# Reshaping a minibinder against the Derepression protein

The target was the Derepression protein, or possibly a single domain of it. Its binding site was a helical surface that combined nonpolar and aromatic side chains with a cluster of arginines.

Target sequence: MANRKQQRAYAARRHIQTEINRRLYRASRVAQIMHINMLHERSHALSNIYSASVFSYLADDLHELQQLIQQQNKLH

Starting minibinder, 73 residues: MSKEEIFEATLKLLKSYKPANIIAAALAYVKGGRRPGNDEKLLEVLRDIARETKDPYTRSAAEIAVEMVEDAQ

Structure prediction before any mutation:
């Protein structure tokens, strides 16, 4: 029978892993969407300002993902 | 642009059902045009798009846009 400390540790690791998976999936999808748009949407392409904003959002999301991975590593 | 003008432009871009337009529109709304009362209207439209579209990229974009608005709340 796992003690309370072990149960809390498992819950924390599972939560961090869920957040890592969510942000990784979202970042992958945003990158795919922007890739398709830049290849195929010349006549309806987003302005550089809107595209830069989406890439900035992507960069922020990946930064948060790095922080979550560091948190996961600290939980050994 | 006024916050109402940004909101109306957001709705027009969503009607294209193009994944990149959906992402960009939601982001412009969150960064410059957000009003809590308009959040619920935008979320309803985005959730309808995600439910009704047959294109998996449009569905993903709408779902990501929902997350963007909810994260801003």
């Amino acid at each position: 029978m796992a003690n309370r400390k072990q149960q809390r540790a498992y819950a924390a690791r599972r939560h961090i892993q869920t957040e890592i998976n969510r942000r990784l999936y979202r970042a992958s999808r945003v990158a795919q969407i922007m890739h398709i748009n830049m290849l195929h949407e010349r006549s309806h392409a987003l302005s550089n300002i809107y595209s830069a904003s989406v890439f900035s959002y992507l960069a922020d999301d990946l930064h948060e993902l790095q922080q979550l991975i560091q948190q996961q590593n600290k939980l050994h | 642009m006024s916050k109402e003008e940004i909101f109306e432009a957001t709705l027009k871009l969503l009607k294209s059902y193009k994944p990149a337009n959906i992402i960009a529109a939601a982001l412009a709304y969150v960064k410059g045009g957000r009003r809590p009362g308009n959040d619920e209207k935008l979320l309803e439209v985005l959730r309808d798009i995600a439910r009704e579209t047959k294109d998996p990229y449009t569905r993903s974009a709408a779902e990501i846009a929902v997350e963007m608005v909810e994260d801003a709340q």

The binder met this site mainly through two helices. Helix 2 lay against target I33, N37, V54 and Y57, while helix 4 ran from target I36 toward R26 and R22.

Computation, rather than experiment, supplied every structure and every verdict on whether binding rose, fell or held steady. Each mutant was compared with the parent sequence, meaning the best design up to that point, and its mutations were carried forward only if it ranked better.

## The middle of the site and its margins

The first mutant combined A20Y and I23Y in binder helix 2. A20 had rested against target N37, and I23 against target I33 and V54. The pair ranked far worse than the parent sequence. The prediction could not place this binder on the target with confidence, so there were no new contacts to interpret. Two tyrosine rings may have been too bulky for the space between the helices, but neither mutation could be blamed individually.

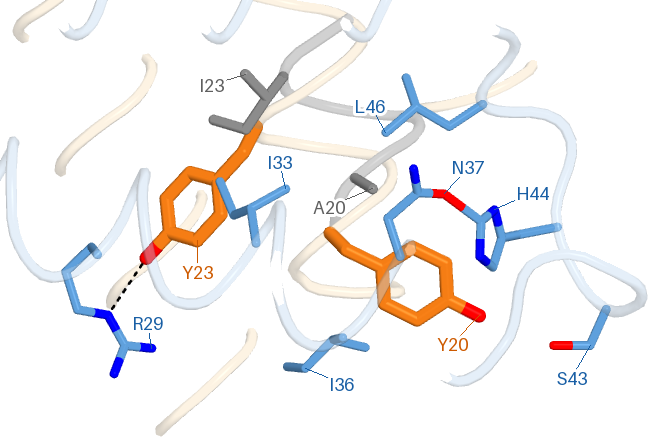
Binder mutations A20Y and I23Y near target I33, I36 and N37, with old side chains in gray, new ones in orange and target residues in blue. The close-ups each come from a single predicted structure, whose polar contacts are dashed; the text follows the consensus of the predictions, so the two can differ.

In helix 4, M68Q replaced a methionine that leaned on target Y57. The mutation was predicted to be tolerated, with no clear gain. Glutamine touched the same ring, suggesting that a flexible side chain of similar length could serve here even with a polar tip.

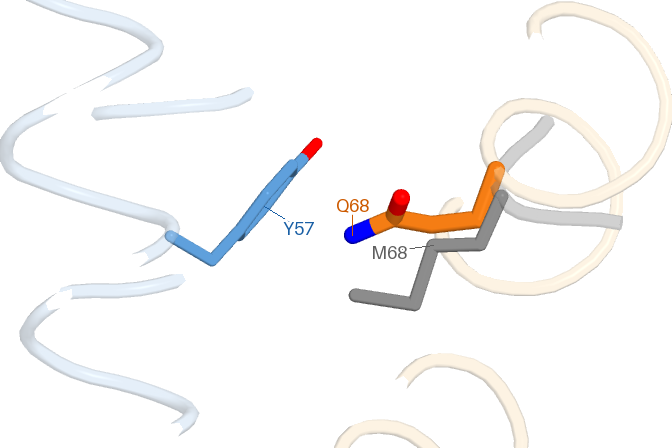
Binder mutation M68Q beside target Y57.

K18N altered the loop before helix 2, where the lysine formed a salt bridge with target E41 and a hydrogen bond with target H44. This mutant ranked about level with the parent sequence. Asparagine lost both interactions and only grazed target N37. Exposed charge pairs often contribute little because water competes for both partners, which may have been the case here.

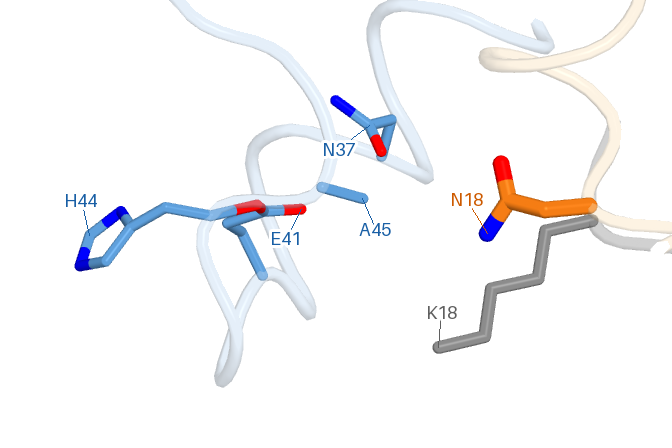
Binder mutation K18N with target N37, E41 and H44.

## Along binder helix 2

L27Y exchanged a leucine that contacted target S53, V54 and Y57. The mutant came out ahead in the prediction and became the parent sequence. Tyrosine lay against target S53, S56 and Y57 and formed hydrogen bonds with target S56 and D60. Nearby, binder A24 traded target L46 for Y50, and binder I64 reached target Y57. The likely advantage was that the ring preserved a broad contact surface while its hydroxyl engaged polar groups, as leucine could not.

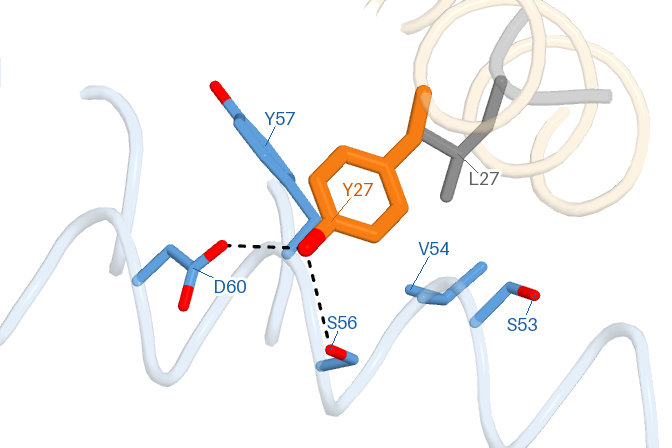
Binder mutation L27Y among target S53, V54, S56, Y57 and D60.

A20I enlarged an alanine that, in this parent sequence, only brushed target I33, M34, N37 and V54. It was predicted to be advantageous and was carried forward. Isoleucine made fuller contact with those residues and also met target Y50. A branched nonpolar side chain probably filled space that the methyl group of alanine had left open.

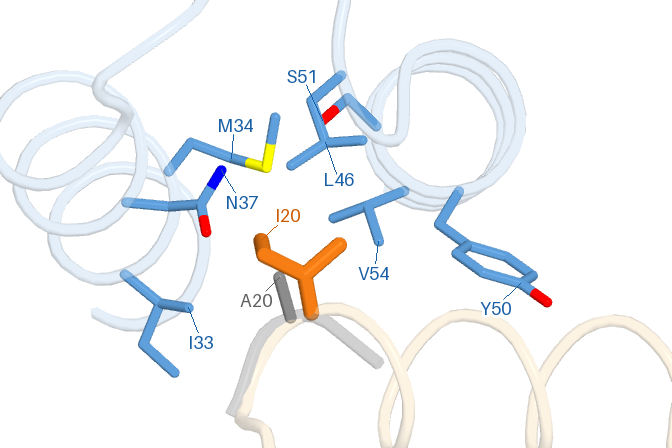
Binder mutation A20I facing target I33, M34, N37, Y50 and V54.

N21V and I23L came together. Binder N21 had touched target Y50, while I23 sat against target I33 and V54. The double mutant scored above the parent sequence and replaced it. Both new residues kept the same partners, although binder I20 drew away from target I33 and M34, and binder L13 from target Y50. The contacts alone did not explain the gain. Valine may have suited the aromatic ring better than an amide did, or leucine may have fitted more comfortably, but neither was tested alone.

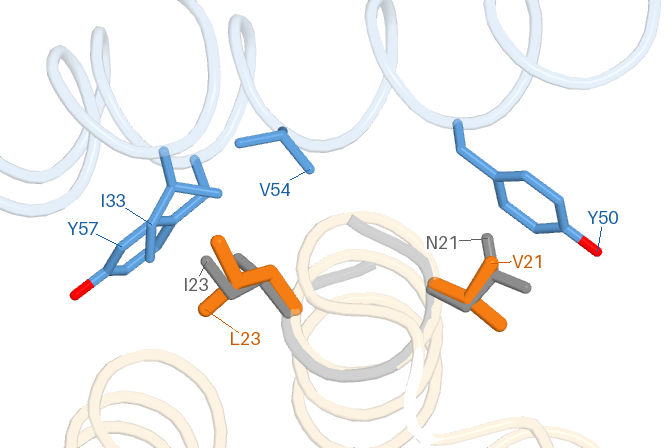
Binder mutations N21V and I23L with target I33, Y50 and V54.

Y27A removed the ring that lay against target S56 and Y57, along with its hydrogen bonds to target S56 and D60. The mutant ranked worse. Alanine retained only the contact with target Y57, and new contacts from binder I20 and V30 evidently did not compensate. Together with the leucine comparison, this suggested that position 27 benefited from both reach and a polar tip.

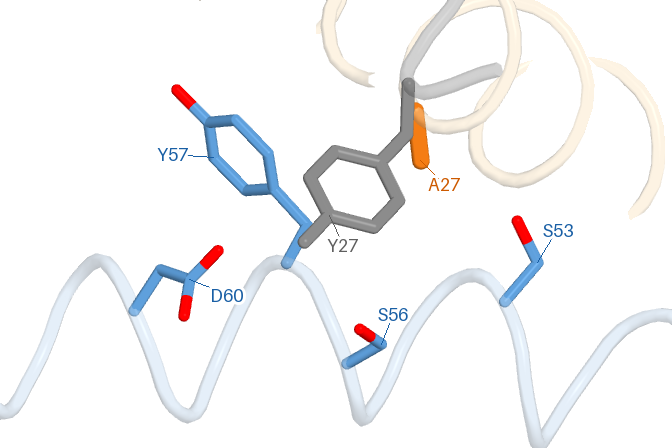
Binder mutation Y27A opposite target S56, Y57 and D60.

## The rim near target D60 and Y50

Farther along helix 2, K31R changed a lysine in marginal contact with target D60. The ranking was essentially unchanged. Arginine merely skimmed target S53, so neither positive side chain appeared to find a firm partner.

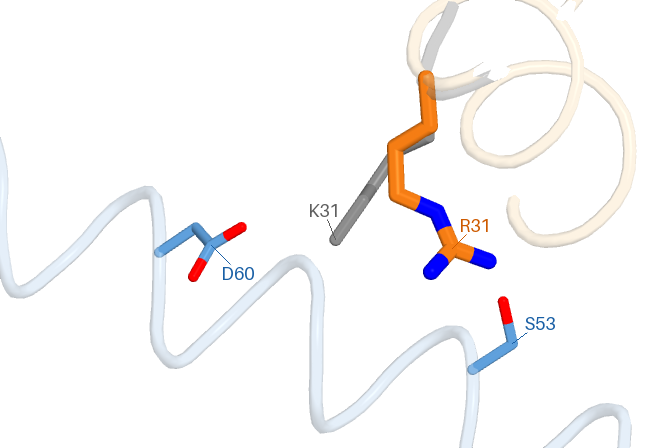
Binder mutation K31R near target S53 and D60.

In helix 1, L13A shortened a leucine that just reached target Y50. It was predicted to be neutral. Alanine had no persistent contact with the target, implying that the light touch of leucine had contributed little.

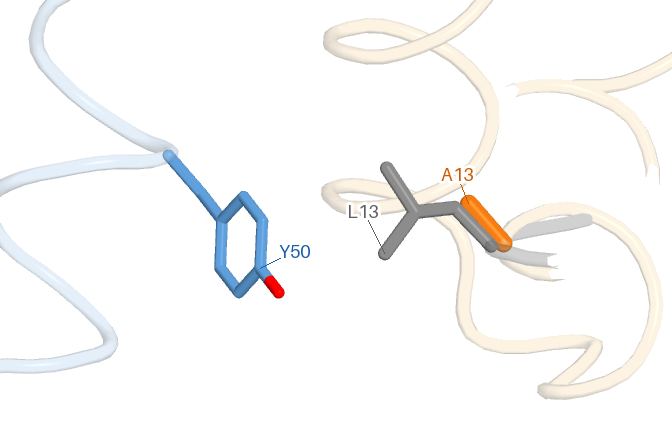
Binder mutation L13A near target Y50.

## Binder helix 4 and the target's arginines

S60Y and E67Y placed two tyrosines on helix 4. In the parent sequence, binder S60 formed a hydrogen bond with target R29, and E67 formed salt bridges with target R22 and R26. The mutant scored far below the parent sequence. Binder Y60 touched target R29 without the hydrogen bond, while Y67 lay against target R26 and hydrogen-bonded to it. The salt bridges at position 67 vanished, as did that between binder D71 and target R22. Lost charge pairing was a plausible cause, though added bulk at position 60 could also have mattered.

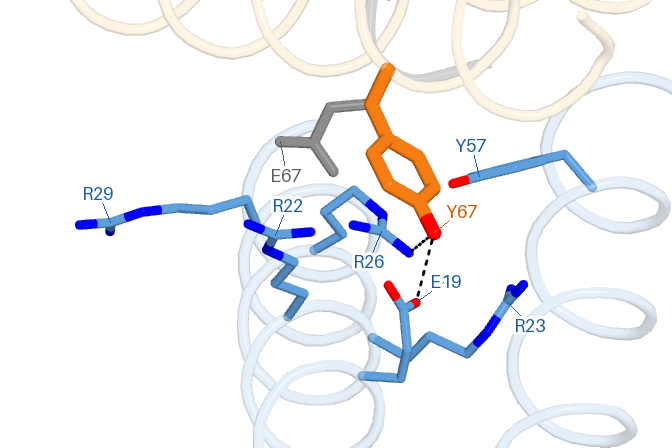
Binder mutation E67Y with target R22, R23, R26 and R29.

Another mutant paired Y57F with E67W. The binder's own Y57 had rested on target Q32 and I36, and E67 had bridged target R22 and R26. This combination came out far behind in the prediction. Phenylalanine kept the same neighbors, whereas tryptophan settled against target Y25 and R26 with no salt bridges. That pointed toward the missing glutamate, although the two mutations were not separated.

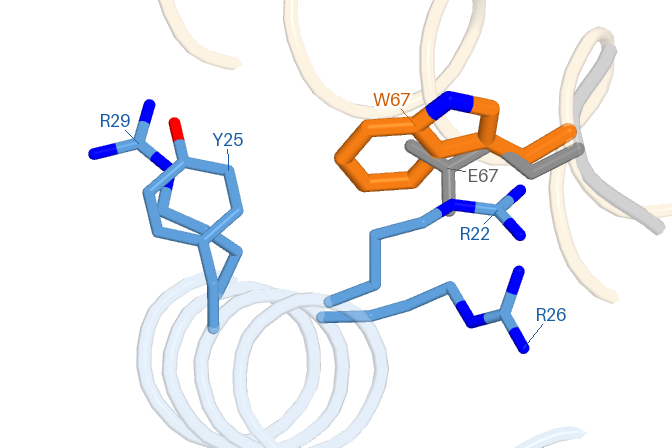
Binder mutation E67W beside target R22, Y25 and R26.

D71W, made alone, replaced the other binder acid paired with target R22 and R26. It was predicted to be severely damaging. Tryptophan touched target R22, but the salt bridges at this position were gone. Aromatic rings can associate favorably with arginine, yet here that seemed a poor substitute for a negative charge.

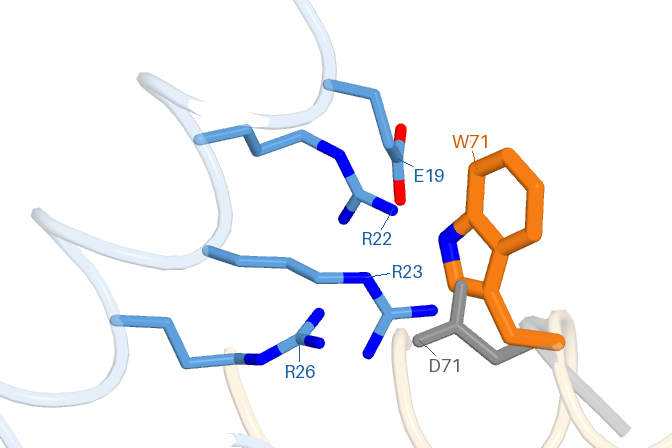
Binder mutation D71W near target E19, R22, R23 and R26.

D71E lengthened that same aspartate, the partner of target R22 and R26, by one carbon. The mutant scored on a par with the parent sequence, so aspartate stayed. Glutamate preserved the salt bridges and added another to target R23. Charge apparently mattered more than exact length, and an extra contact did not guarantee a better rank.

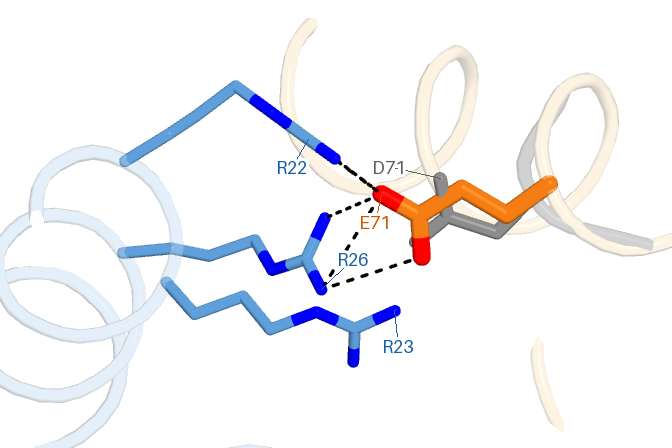
Binder mutation D71E facing target R22, R23 and R26.

## The surface around target N37

I20W introduced a large ring system where isoleucine now contacted target N37, S47 and Y50. The mutant came out behind in the prediction. Tryptophan met target N37 and E41 but lost target S47 and Y50, and a restored salt bridge from binder K18 to target E41 did not rescue it. The rigid ring was probably too large for the space isoleucine occupied, a reading consistent with the earlier mutant containing A20Y.

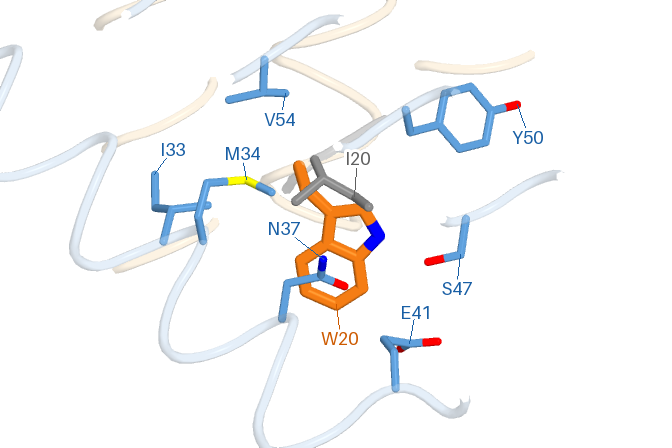
Binder mutation I20W among target N37, E41, S47 and Y50.

## Binder helix 1 and the tail

A9G removed a methyl group in helix 1 that had no lasting contact with the target. The mutation was predicted to be tolerated, without benefit. Glycine made no stable contact either, and its usual tendency to loosen helices did not show in the ranking.

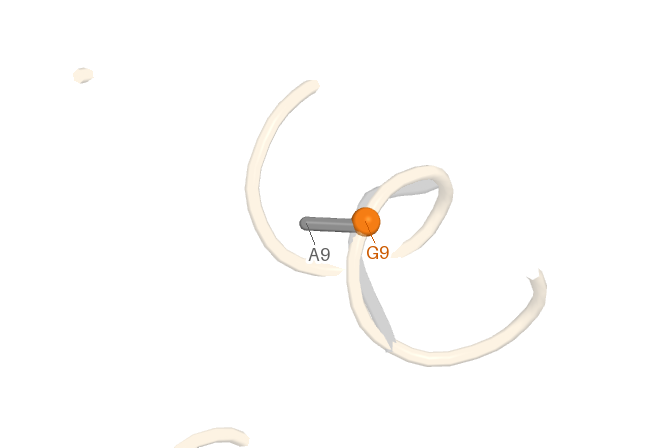
Binder mutation A9G, with no target residue close enough to be drawn.

Q73M changed the binder's C-terminal residue, which likewise had no regular partner on the target. The mutant ranked alongside the parent sequence. Methionine also remained unengaged, which probably explained the lack of effect.

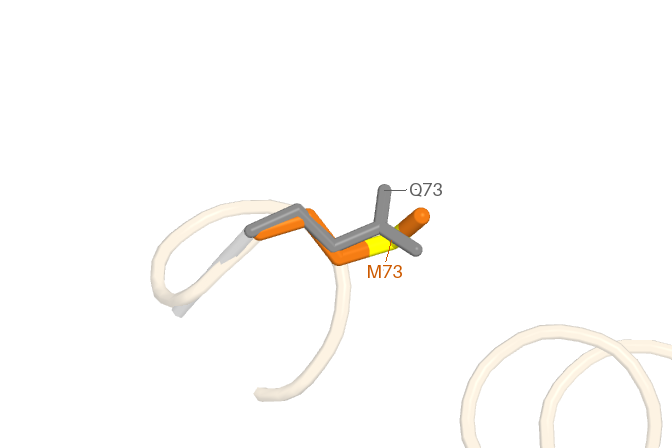
Binder mutation Q73M, with no target residue near enough to show.

## What this target wants from a binder

The best design overall carried A20I, N21V, I23L and L27Y. It ranked far better than the starting design, and its interface was predicted with confidence.

Final sequence: MSKEEIFEATLKLLKSYKPIVILAAAYAYVKGGRRPGNDEKLLEVLRDIARETKDPYTRSAAEIAVEMVEDAQ

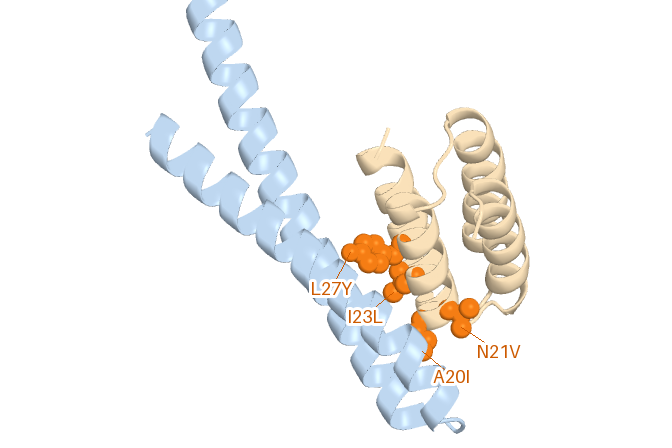
The whole final complex, with the target in pale blue, the binder in pale orange and side chains that differ from the start as orange spheres.

On binder helix 2, the predictions favored medium-sized nonpolar side chains: isoleucine at 20 against target N37, S47 and Y50, and, judged as a pair, valine at 21 against target Y50 and leucine at 23 against target I33 and V54. At 27 they favored tyrosine, which could lie against target Y57 while hydrogen-bonding to target S56 and D60.

On helix 4, they favored acids opposite target R22 and R26: aspartate or glutamate at 71 and, on the less direct evidence of double mutants, glutamate at 67. Binder A24, Y57, S60, I64 and M68 completed the modelled interface. Of these, only M68 was varied alone, and it accepted glutamine.

The changes tried at binder positions 9, 13, 18, 31 and 73 made little difference. The predictions argued against crowding the region around position 20 with large rings, trimming position 27 to alanine, and trading the acids that faced the target's arginines for aromatic residues.